# Editing an antibody interface on PyrR

The starting design was an antibody Fv set against the bifunctional protein PyrR, with its CDR-H3 loop at the centre of the interface. Every structure and binding outcome here was computed, and none was measured.

Target sequence: MASQILSKQDIGRLLDEIACKVVEQHQDEGTIYVIGIHTRGYPLAKRLAQRLKTLGKSVKIGALDITFYRDDLTMIDKKPVVKASKISPEIDDKVVLLVDDVIFTGRTVRAALCEIMDYGRPKRIELAVLIDRGGREVPIEATYVGKKVEVGRDYIVDVKLTEVDGTDGVWIFKRS

Starting design: VH: EVQLVESGGGLVKPGGSLKLSCAASGFRFRKYAMSWVRQTPEKRLEWVAMILNVNGNTYYPDSVKGRFTISRDNAKNTLYLQMSSLRSEDTAMYYCARTDFFWTLDYWGQGTLVTVSA VL: DIQMTQSPASQSASLGESVTITCLASQTIGYELAWYQQKPGKSPQLLIYAADDLEDGVPSRFSGSGSGTKFSFKISSLQAEDFVSYYCQQSRGNRVTFGGGTKLEIK

Co-folded model of the target and the binder:
Amino acid sequence: MASQILSKQDIGRLLDEIACKVVEQHQDEGTIYVIGIHTRGYPLAKRLAQRLKTLGKSVKIGALDITFYRDDLTMIDKKPVVKASKISPEIDDKVVLLVDDVIFTGRTVRAALCEIMDYGRPKRIELAVLIDRGGREVPIEATYVGKKVEVGRDYIVDVKLTEVDGTDGVWIFKRS
Amino acid sequence: EVQLVESGGGLVKPGGSLKLSCAASGFRFRKYAMSWVRQTPEKRLEWVAMILNVNGNTYYPDSVKGRFTISRDNAKNTLYLQMSSLRSEDTAMYYCARTDFFWTLDYWGQGTLVTVSA
Amino acid sequence: DIQMTQSPASQSASLGESVTITCLASQTIGYELAWYQQKPGKSPQLLIYAADDLEDGVPSRFSGSGSGTKFSFKISSLQAEDFVSYYCQQSRGNRVTFGGGTKLEIK
Repeated sequence: MASQILSKQDIGRLLDEIACKVVEQHQDEGTIYVIGIHTRGYPLAKRLAQRLKTLGKSVKIGALDITFYRDDLTMIDKKPVVKASKISPEIDDKVVLLVDDVIFTGRTVRAALCEIMDYGRPKRIELAVLIDRGGREVPIEATYVGKKVEVGRDYIVDVKLTEVDGTDGVWIFKRS
Repeated sequence: EVQLVESGGGLVKPGGSLKLSCAASGFRFRKYAMSWVRQTPEKRLEWVAMILNVNGNTYYPDSVKGRFTISRDNAKNTLYLQMSSLRSEDTAMYYCARTDFFWTLDYWGQGTLVTVSA
Repeated sequence: DIQMTQSPASQSASLGESVTITCLASQTIGYELAWYQQKPGKSPQLLIYAADDLEDGVPSRFSGSGSGTKFSFKISSLQAEDFVSYYCQQSRGNRVTFGGGTKLEIK
């Protein structure tokens, strides 16, 4: 029932393509803030940042933990406790590139946007994802997409990265 | 130009208290997390406190938790470290540092010396 | 707390040689490692963040590598001003710890 939709080589090629598009869009920008959403967004952000540096861009790398910005009913009546975040407050008037492995409902990205706006007012926030699987529940779209797949809620899109999982690849499973 | 200037160090007896200050200039102080780091006579670096710009949350290692209090006054661009119940092992050069990506410390002051001895 | 084991504690080398300093973390810290240089009588200065990213203005002879638990810092073609002390730093989670330092001495 598992189907591999991206090999290691495919992931590399898609990151190369995304990096080229980012540079094309931001030729006049001095520094791009590349911020990965935990857990798998950060390794992808680092890989993408290295490609941007190779293409002549200055980059700063950060990470987000969105645990306390989730859309969770138990958190509605409580002031969220902001945990230590590893992003720079110098994002005012800068381009911020958020990176995640998969966009599904969009709720993870909404939480990341809320957290970023607590730190500053970027000129522009863009989103890069390896996979867009459809299934939006909020009006949020990635700026750069590696591969679009349309799968139902019965499916899992499983992104594995060497830094976390020991191997690179993307598989689709039907939920058992 | 980023500048961080520590003051308030000196000689103090065990069990005593001391308050350090760090005057910041050349950057938007209120936008940055700030840290205190000390360097012992053996040249070991020890992080001792951090305060976030957002919500004012503070973080400490176990070695100073309950004895040291970091605080900030954004209107005065000043960082503080209140130290109490001082011990001989707290003898060190105390640095004020600006915190950046991954809690790296991208600018450091010159330090202020704290000596704890009888 | 995550402990950082930095080695060697001291090392002698000649001008123009290359040296490598190692930091081992007691548990994975991903890429959350920085390297600092400290000249005598001065405060530390950030050289490398995120394991391998050079801070602006840092000469290209300095480099970092590694992830997880093992990290390396290399100086290629040593110059006279490089014979000073170096420290690694991890920042995983809500705590910061430093390695024990390495003093680099001219032979």

Residues are numbered sequentially along each chain, without an antibody numbering scheme.

Heavy-chain F101, F102 and W103 lay across the target's K60–G62 strand and the loop around its K86. Light-chain acids paired with the target's K46, K53, K60 and K86, while heavy-chain CDR-H1 reached the target's P89, E90 and D92. Each trial edited the working design, meaning the best one so far.

## Light-chain Y31 and the CDR-H3 rings

Trial 1 made light-chain Y31→S, replacing a tyrosine that rested against the target's Y42, K46 and E163. The predictions suggested that this may weaken binding relative to the starting design. The variant could not be placed reliably, but serine probably offered too little surface to replace the ring.

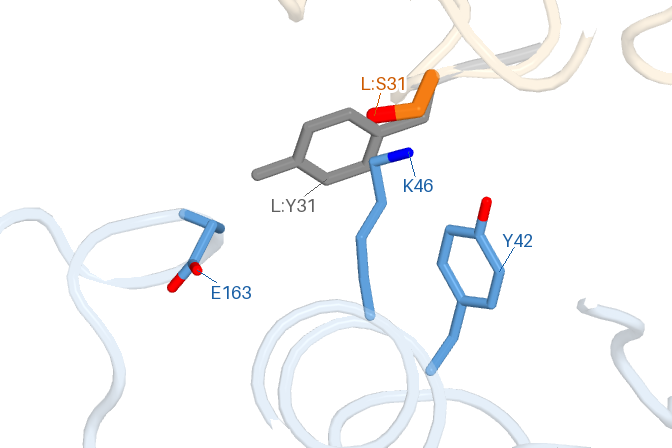
Light-chain Y31→S overlaid on the earlier pose near target Y42, K46 and E163, with the old side chain gray, the new one orange and target residues blue. Only one of the repeated predictions is pictured each time, with dashes for its possible hydrogen bonds; a bond that most other predictions lack is treated as absent in the text.

Trial 2 combined heavy-chain F101→S with light-chain Y31→E, E55→Q and G93→D. F101 had touched the target's Y33, K60, I61, I87 and S88, and Y31 sat as before. E55 had paired with target K60, and G93 had grazed target K86. Versus the working design, the variant was predicted to bind worse. Its position was uncertain, and although losing ring surface and a salt bridge could both be costly, no single edit could be blamed.

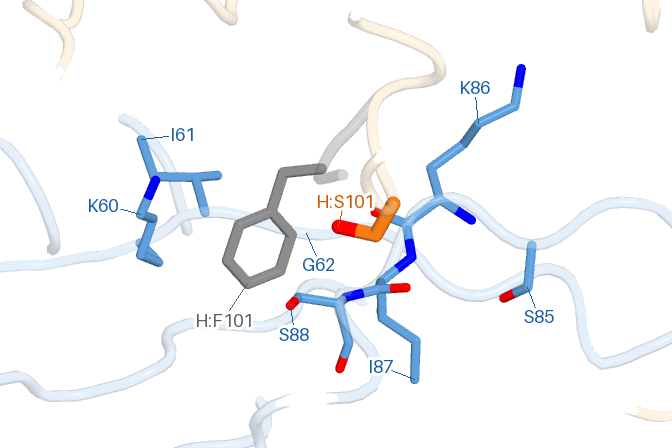
Heavy-chain F101→S overlaid on the earlier pose, beside target K60–G62 and S85–S88.

Trial 3 paired heavy-chain F102→M with light-chain S91→D. F102 had contacted the target's Y42, I61, G62 and K86, while S91 had a backbone hydrogen bond to K86. Here was the deal with this pair: modelled binding got worse. No dependable pose emerged to show whether the flexible methionine, the added charge or both were responsible.

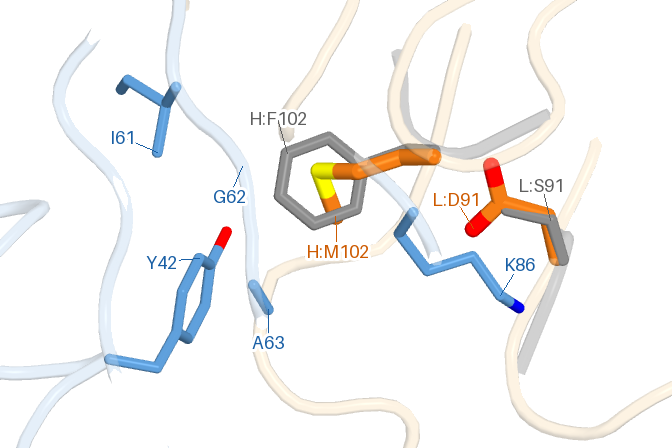
Heavy-chain F102→M and light-chain S91→D overlaid on the earlier pose, with target Y42, I61–A63 and K86.

## The surrounding loops

Trial 4 introduced heavy-chain L52→Y and light-chain A50→L. L52 had only brushed target A84, and the backbone of A50 had hydrogen-bonded to target K46. With these edits in place, the binder was expected to hold the target less well. Both added bulk, so crowding was a possible cause, though the placement was too uncertain to tell.

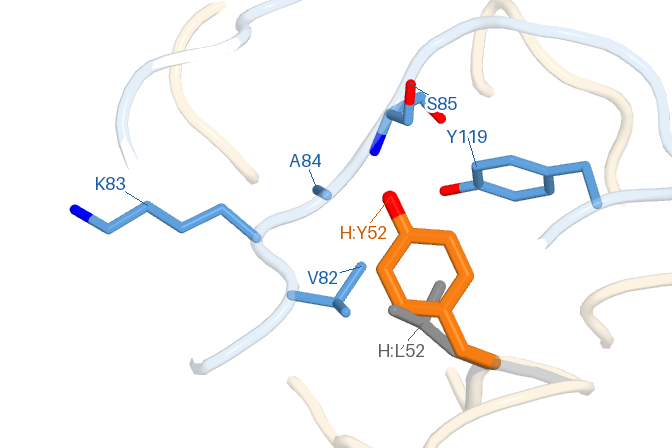
Heavy-chain L52→Y overlaid on the earlier pose, near target V82–S85 and Y119.

Trial 5 made heavy-chain R28→K and D100→L. R28 had formed a salt bridge with target D92, and D100 a hydrogen bond with target S88. Together, the edits lowered predicted binding and left no trustworthy pose. Lysine kept the charge with a shorter reach, while leucine put a bulky nonpolar group at a polar spot, and either might have mattered.

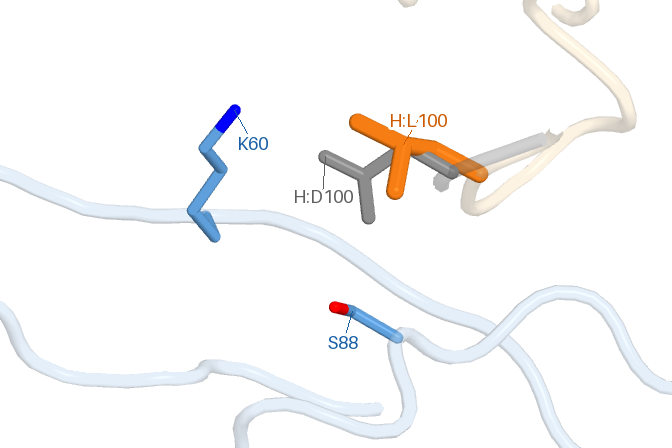
Heavy-chain D100→L overlaid on the earlier pose, beside target K60 and S88.

Trial 6 tried light-chain E32→Y and N94→F. E32 had paired with target K86, whereas N94 had no consistent partner. Against the working design, computed binding was weaker. The binder's position was unresolved. Giving up the salt bridge was a plausible cost, but it could not be separated from the effect of the new phenylalanine.

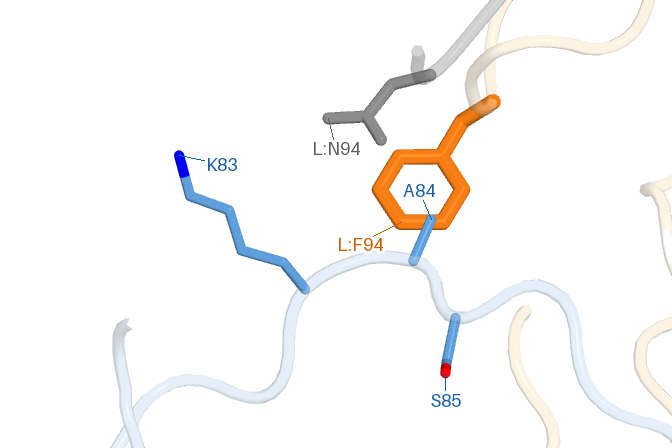
Light-chain N94→F overlaid on the earlier pose, near target K83, A84 and S85.

Trial 7 made light-chain Y31→R, again replacing the ring that met the target's Y42, K46 and E163. The upshot was a prediction of poorer binding, with no settled pose. Arginine might in principle pair with E163, but it would also bring positive charge near K46 and could not reproduce the ring's shape.

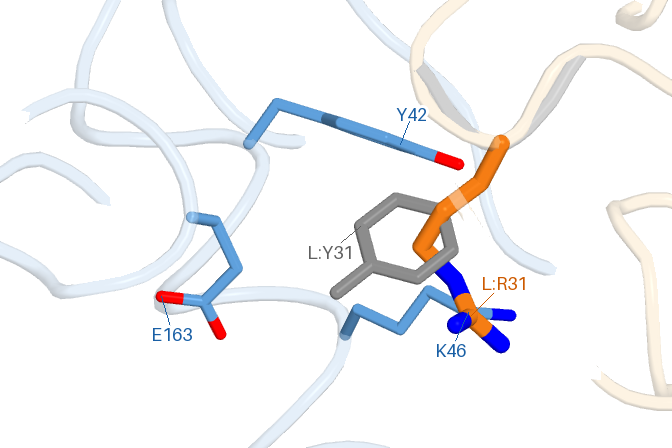
Light-chain Y31→R overlaid on the earlier pose, with target Y42, K46 and E163.

Trial 8 tested light-chain Y31→I at the same patch. With isoleucine there, the binder plausibly bound worse, according to the prediction, and its placement was again doubtful. Small polar, positive and branched hydrophobic replacements had all fallen short, which suggested that this site favored tyrosine's flat ring, its hydroxyl or both.

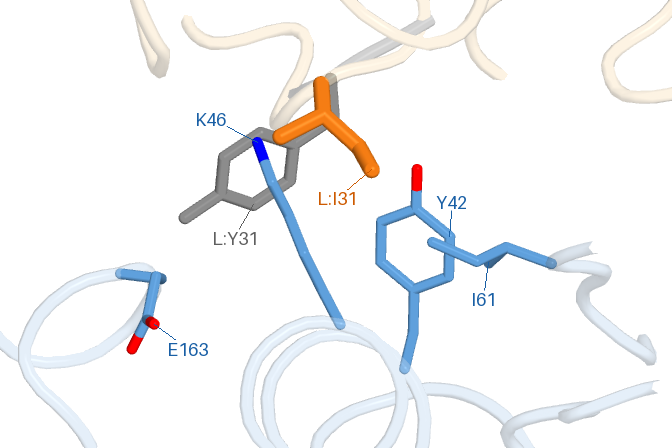
Light-chain Y31→I, with target Y42, K46, I61 and E163.

Trial 9 made light-chain N94→D, at a CDR-L3 position with no lasting target contact. The predictions indicated that this may strengthen binding, and the variant became the working design. D94 had no regular partner either, so contacts did not explain the gain. Longer-range attraction to the target's lysine-bearing loop was one possibility.

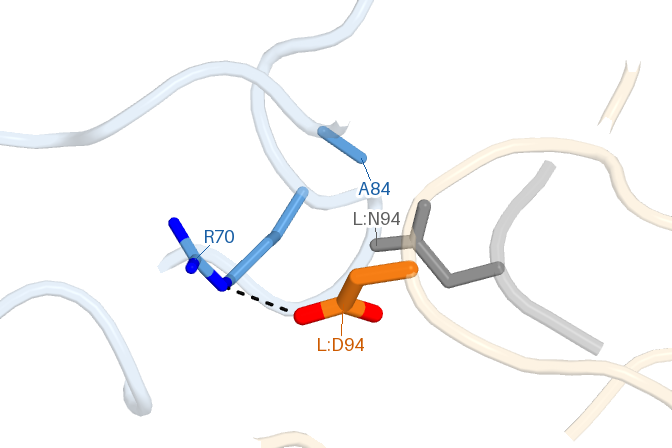
Light-chain N94→D, with target R70 and A84.

## CDR-L2 and the target's K46–K53 helix

Trial 10 combined heavy-chain R98→N with light-chain A50→E. R98 had made glancing contact with target E90, and A50 had its backbone hydrogen bond to target K46. Versus the working design, the pair was predicted to bind far worse and could not be positioned with confidence. Both enlargements of A50 had now fared poorly, hinting at limited room, but each had come with another edit.

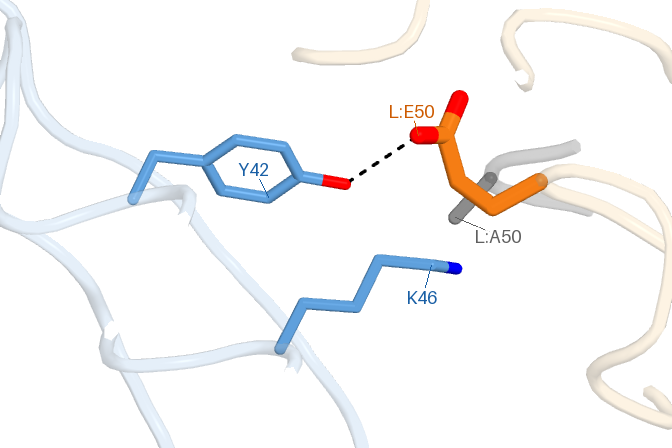
Light-chain A50→E, beside target Y42 and K46.

Trial 11 made heavy-chain K31→R and light-chain D53→F. In the working design, K31 lay against target P89 and paired with target D92, while D53 formed salt bridges with the target's K46 and K53. The verdict here was better predicted binding, and both edits were carried forward.

R31 kept the lysine's contacts, and F53 settled against the target's A49, K53, V59 and I61. The pose shifted. Light-chain Y49 gained contact with target I61 and a hydrogen bond to its backbone, heavy-chain D100 paired with target K60, and light-chain Y31 left target K46 and E163. Covering a nonpolar patch between helix and strand may have been worth more than the lost salt bridges, although neither edit was tested alone.

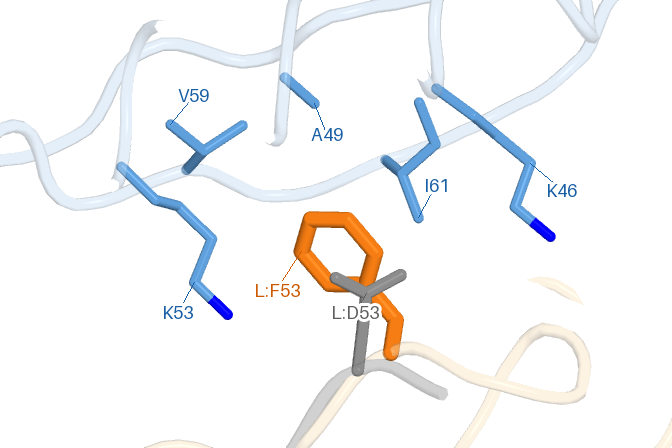
Light-chain D53→F, with target K46, A49, K53, V59 and I61.

## CDR-H3 and its neighbours

Trial 12 made heavy-chain T99→D, D100→S and F101→A, along with light-chain F53→D. T99 had no stable contact, and D100 had engaged the target's K60 and S88. F101 had spanned the target's Y33, K60–G62, I87 and S88, while F53 covered the patch between helix and strand. With all four in place, the binder was expected to bind far worse. No reliable pose remained. Removing both rings was a likely cause, but the combination could not establish that.

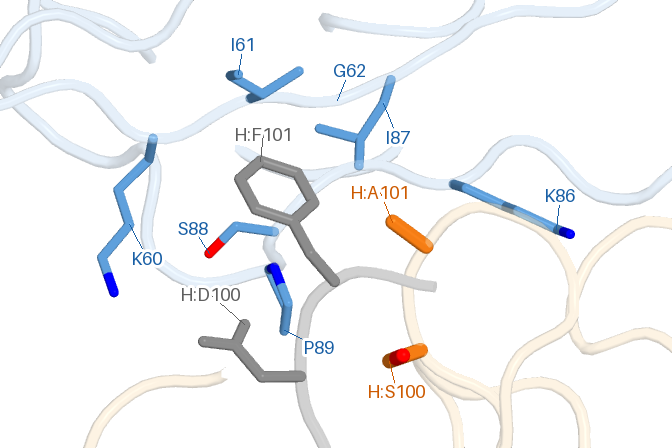
Heavy-chain F101→A and D100→S, with target K60–G62 and K86–P89.

Trial 13 made heavy-chain D100→S alone, replacing the aspartate that paired with target K60 and hydrogen-bonded to target S88. The calculations suggested that this may make the binder more potent, and it became the working design.

S100 hydrogen-bonded to target E90. Elsewhere on the heavy chain, R28 gained a salt bridge with target D93, Y32 lost its hydrogen bond to E90, and D106 came close to E90 despite their like charges. A small, neutral residue probably suited the vicinity of E90 better than an acid did. The trial also showed how a favorable edit could be hidden in an unfavorable group.

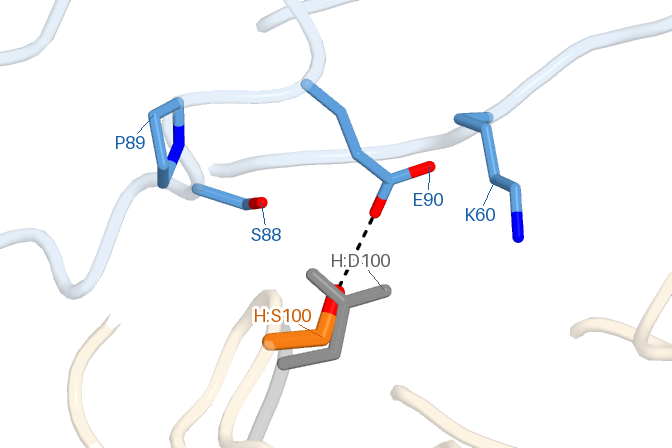
Heavy-chain D100→S, with target K60, S88, P89 and E90.

Trial 14 isolated heavy-chain F102→M. The phenylalanine now touched the target's Y42, G62 and A63 and shared a backbone hydrogen bond with K86. Compared with the working design, modelled binding was far worse. Methionine kept Y42 and the hydrogen bond but lost G62 and A63, and neighbouring heavy-chain F101 also left G62. Glycine leaves the strand's backbone exposed, and a flat ring likely covered it better than a flexible chain could.

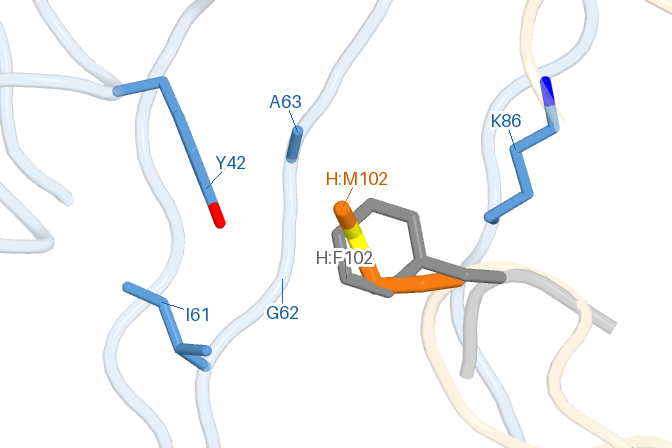
Heavy-chain F102→M, with target Y42, I61–A63 and K86.

Trial 15 isolated heavy-chain F101→A, removing a ring that touched the target's Y33, G62, I87, S88 and E90. What came of it was a large drop in predicted binding. Alanine reached only I87 and S88, and more distant contacts went too, including heavy-chain R31 with target P89 and light-chain Y31 with target H38. The ring probably helped seat the whole binder, consistent with the earlier groups that shrank it.

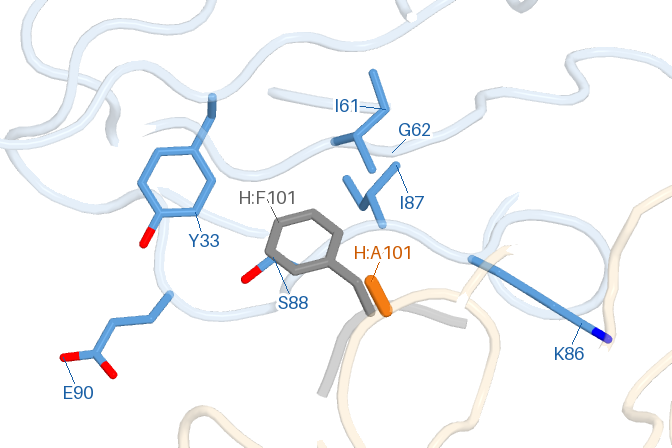
Heavy-chain F101→A, with target Y33, I61, G62, K86–S88 and E90.

Trial 16 combined heavy-chain R31→K, A33→D and S100→G with light-chain G30→L. R31 had contacted the target's P89 and D92, and S100 had hydrogen-bonded to target E90. Neither A33 nor G30 had a persistent partner. With these edits in place, the binder was predicted to bind better, and all were kept.

D33 formed a salt bridge with target K83, and K31 retained P89 and the salt bridge to D92. G100 only skimmed the target's K86 and S88, while L30 found no regular contact. The new charge pair was an appealing explanation, but no variant isolated it.

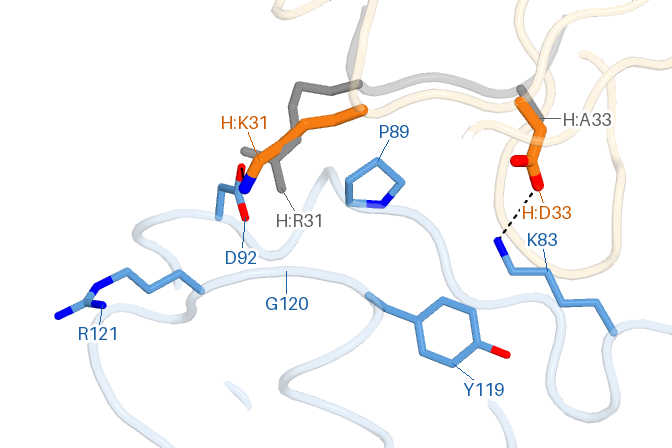
Heavy-chain R31→K and A33→D, with target K83, P89, D92 and Y119–R121.

## What this target wants

The trial 16 design was the best overall, with a confidently modelled interface and far better predicted binding than the start. It carried heavy-chain A33→D and D100→G, plus light-chain G30→L, D53→F and N94→D.

Final design: VH: EVQLVESGGGLVKPGGSLKLSCAASGFRFRKYDMSWVRQTPEKRLEWVAMILNVNGNTYYPDSVKGRFTISRDNAKNTLYLQMSSLRSEDTAMYYCARTGFFWTLDYWGQGTLVTVSA VL: DIQMTQSPASQSASLGESVTITCLASQTILYELAWYQQKPGKSPQLLIYAADFLEDGVPSRFSGSGSGTKFSFKISSLQAEDFVSYYCQQSRGDRVTFGGGTKLEIK

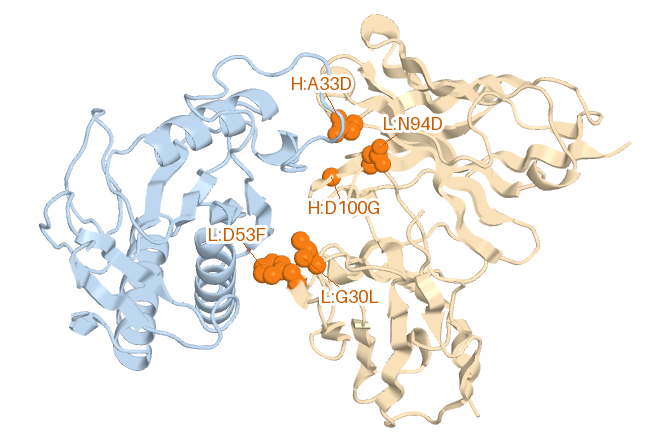
The final complex, with the target pale blue, the binder pale orange and side chains that differ from the start as orange spheres.

The predictions favored an aromatic centre. Heavy-chain F101 and F102 covered the target's strand around G62, with W103 against target K86. Light-chain Y31 met the target's H38 and Y42, where it outperformed every replacement tried. Light-chain Y49 and F53 covered the area around target I61, though support for F53 came only from combined edits.

Around that centre, the favored design matched the target's charges. Heavy-chain D33 paired with target K83, and light-chain E32, D52 and E55 with target K86, K46 and K60, respectively. Heavy-chain R28 and K31 faced target D92. The predictions also preferred aspartate at light-chain 94, for unclear reasons, and a small, uncharged residue at heavy-chain 100.

They argued most strongly against trading heavy-chain F101 or F102 for something small or flexible, and more tentatively against enlarging light-chain A50. Nor did they favor keeping every salt bridge, since the edits at heavy-chain 100 and light-chain 53 both removed such pairings in designs that were expected to bind better.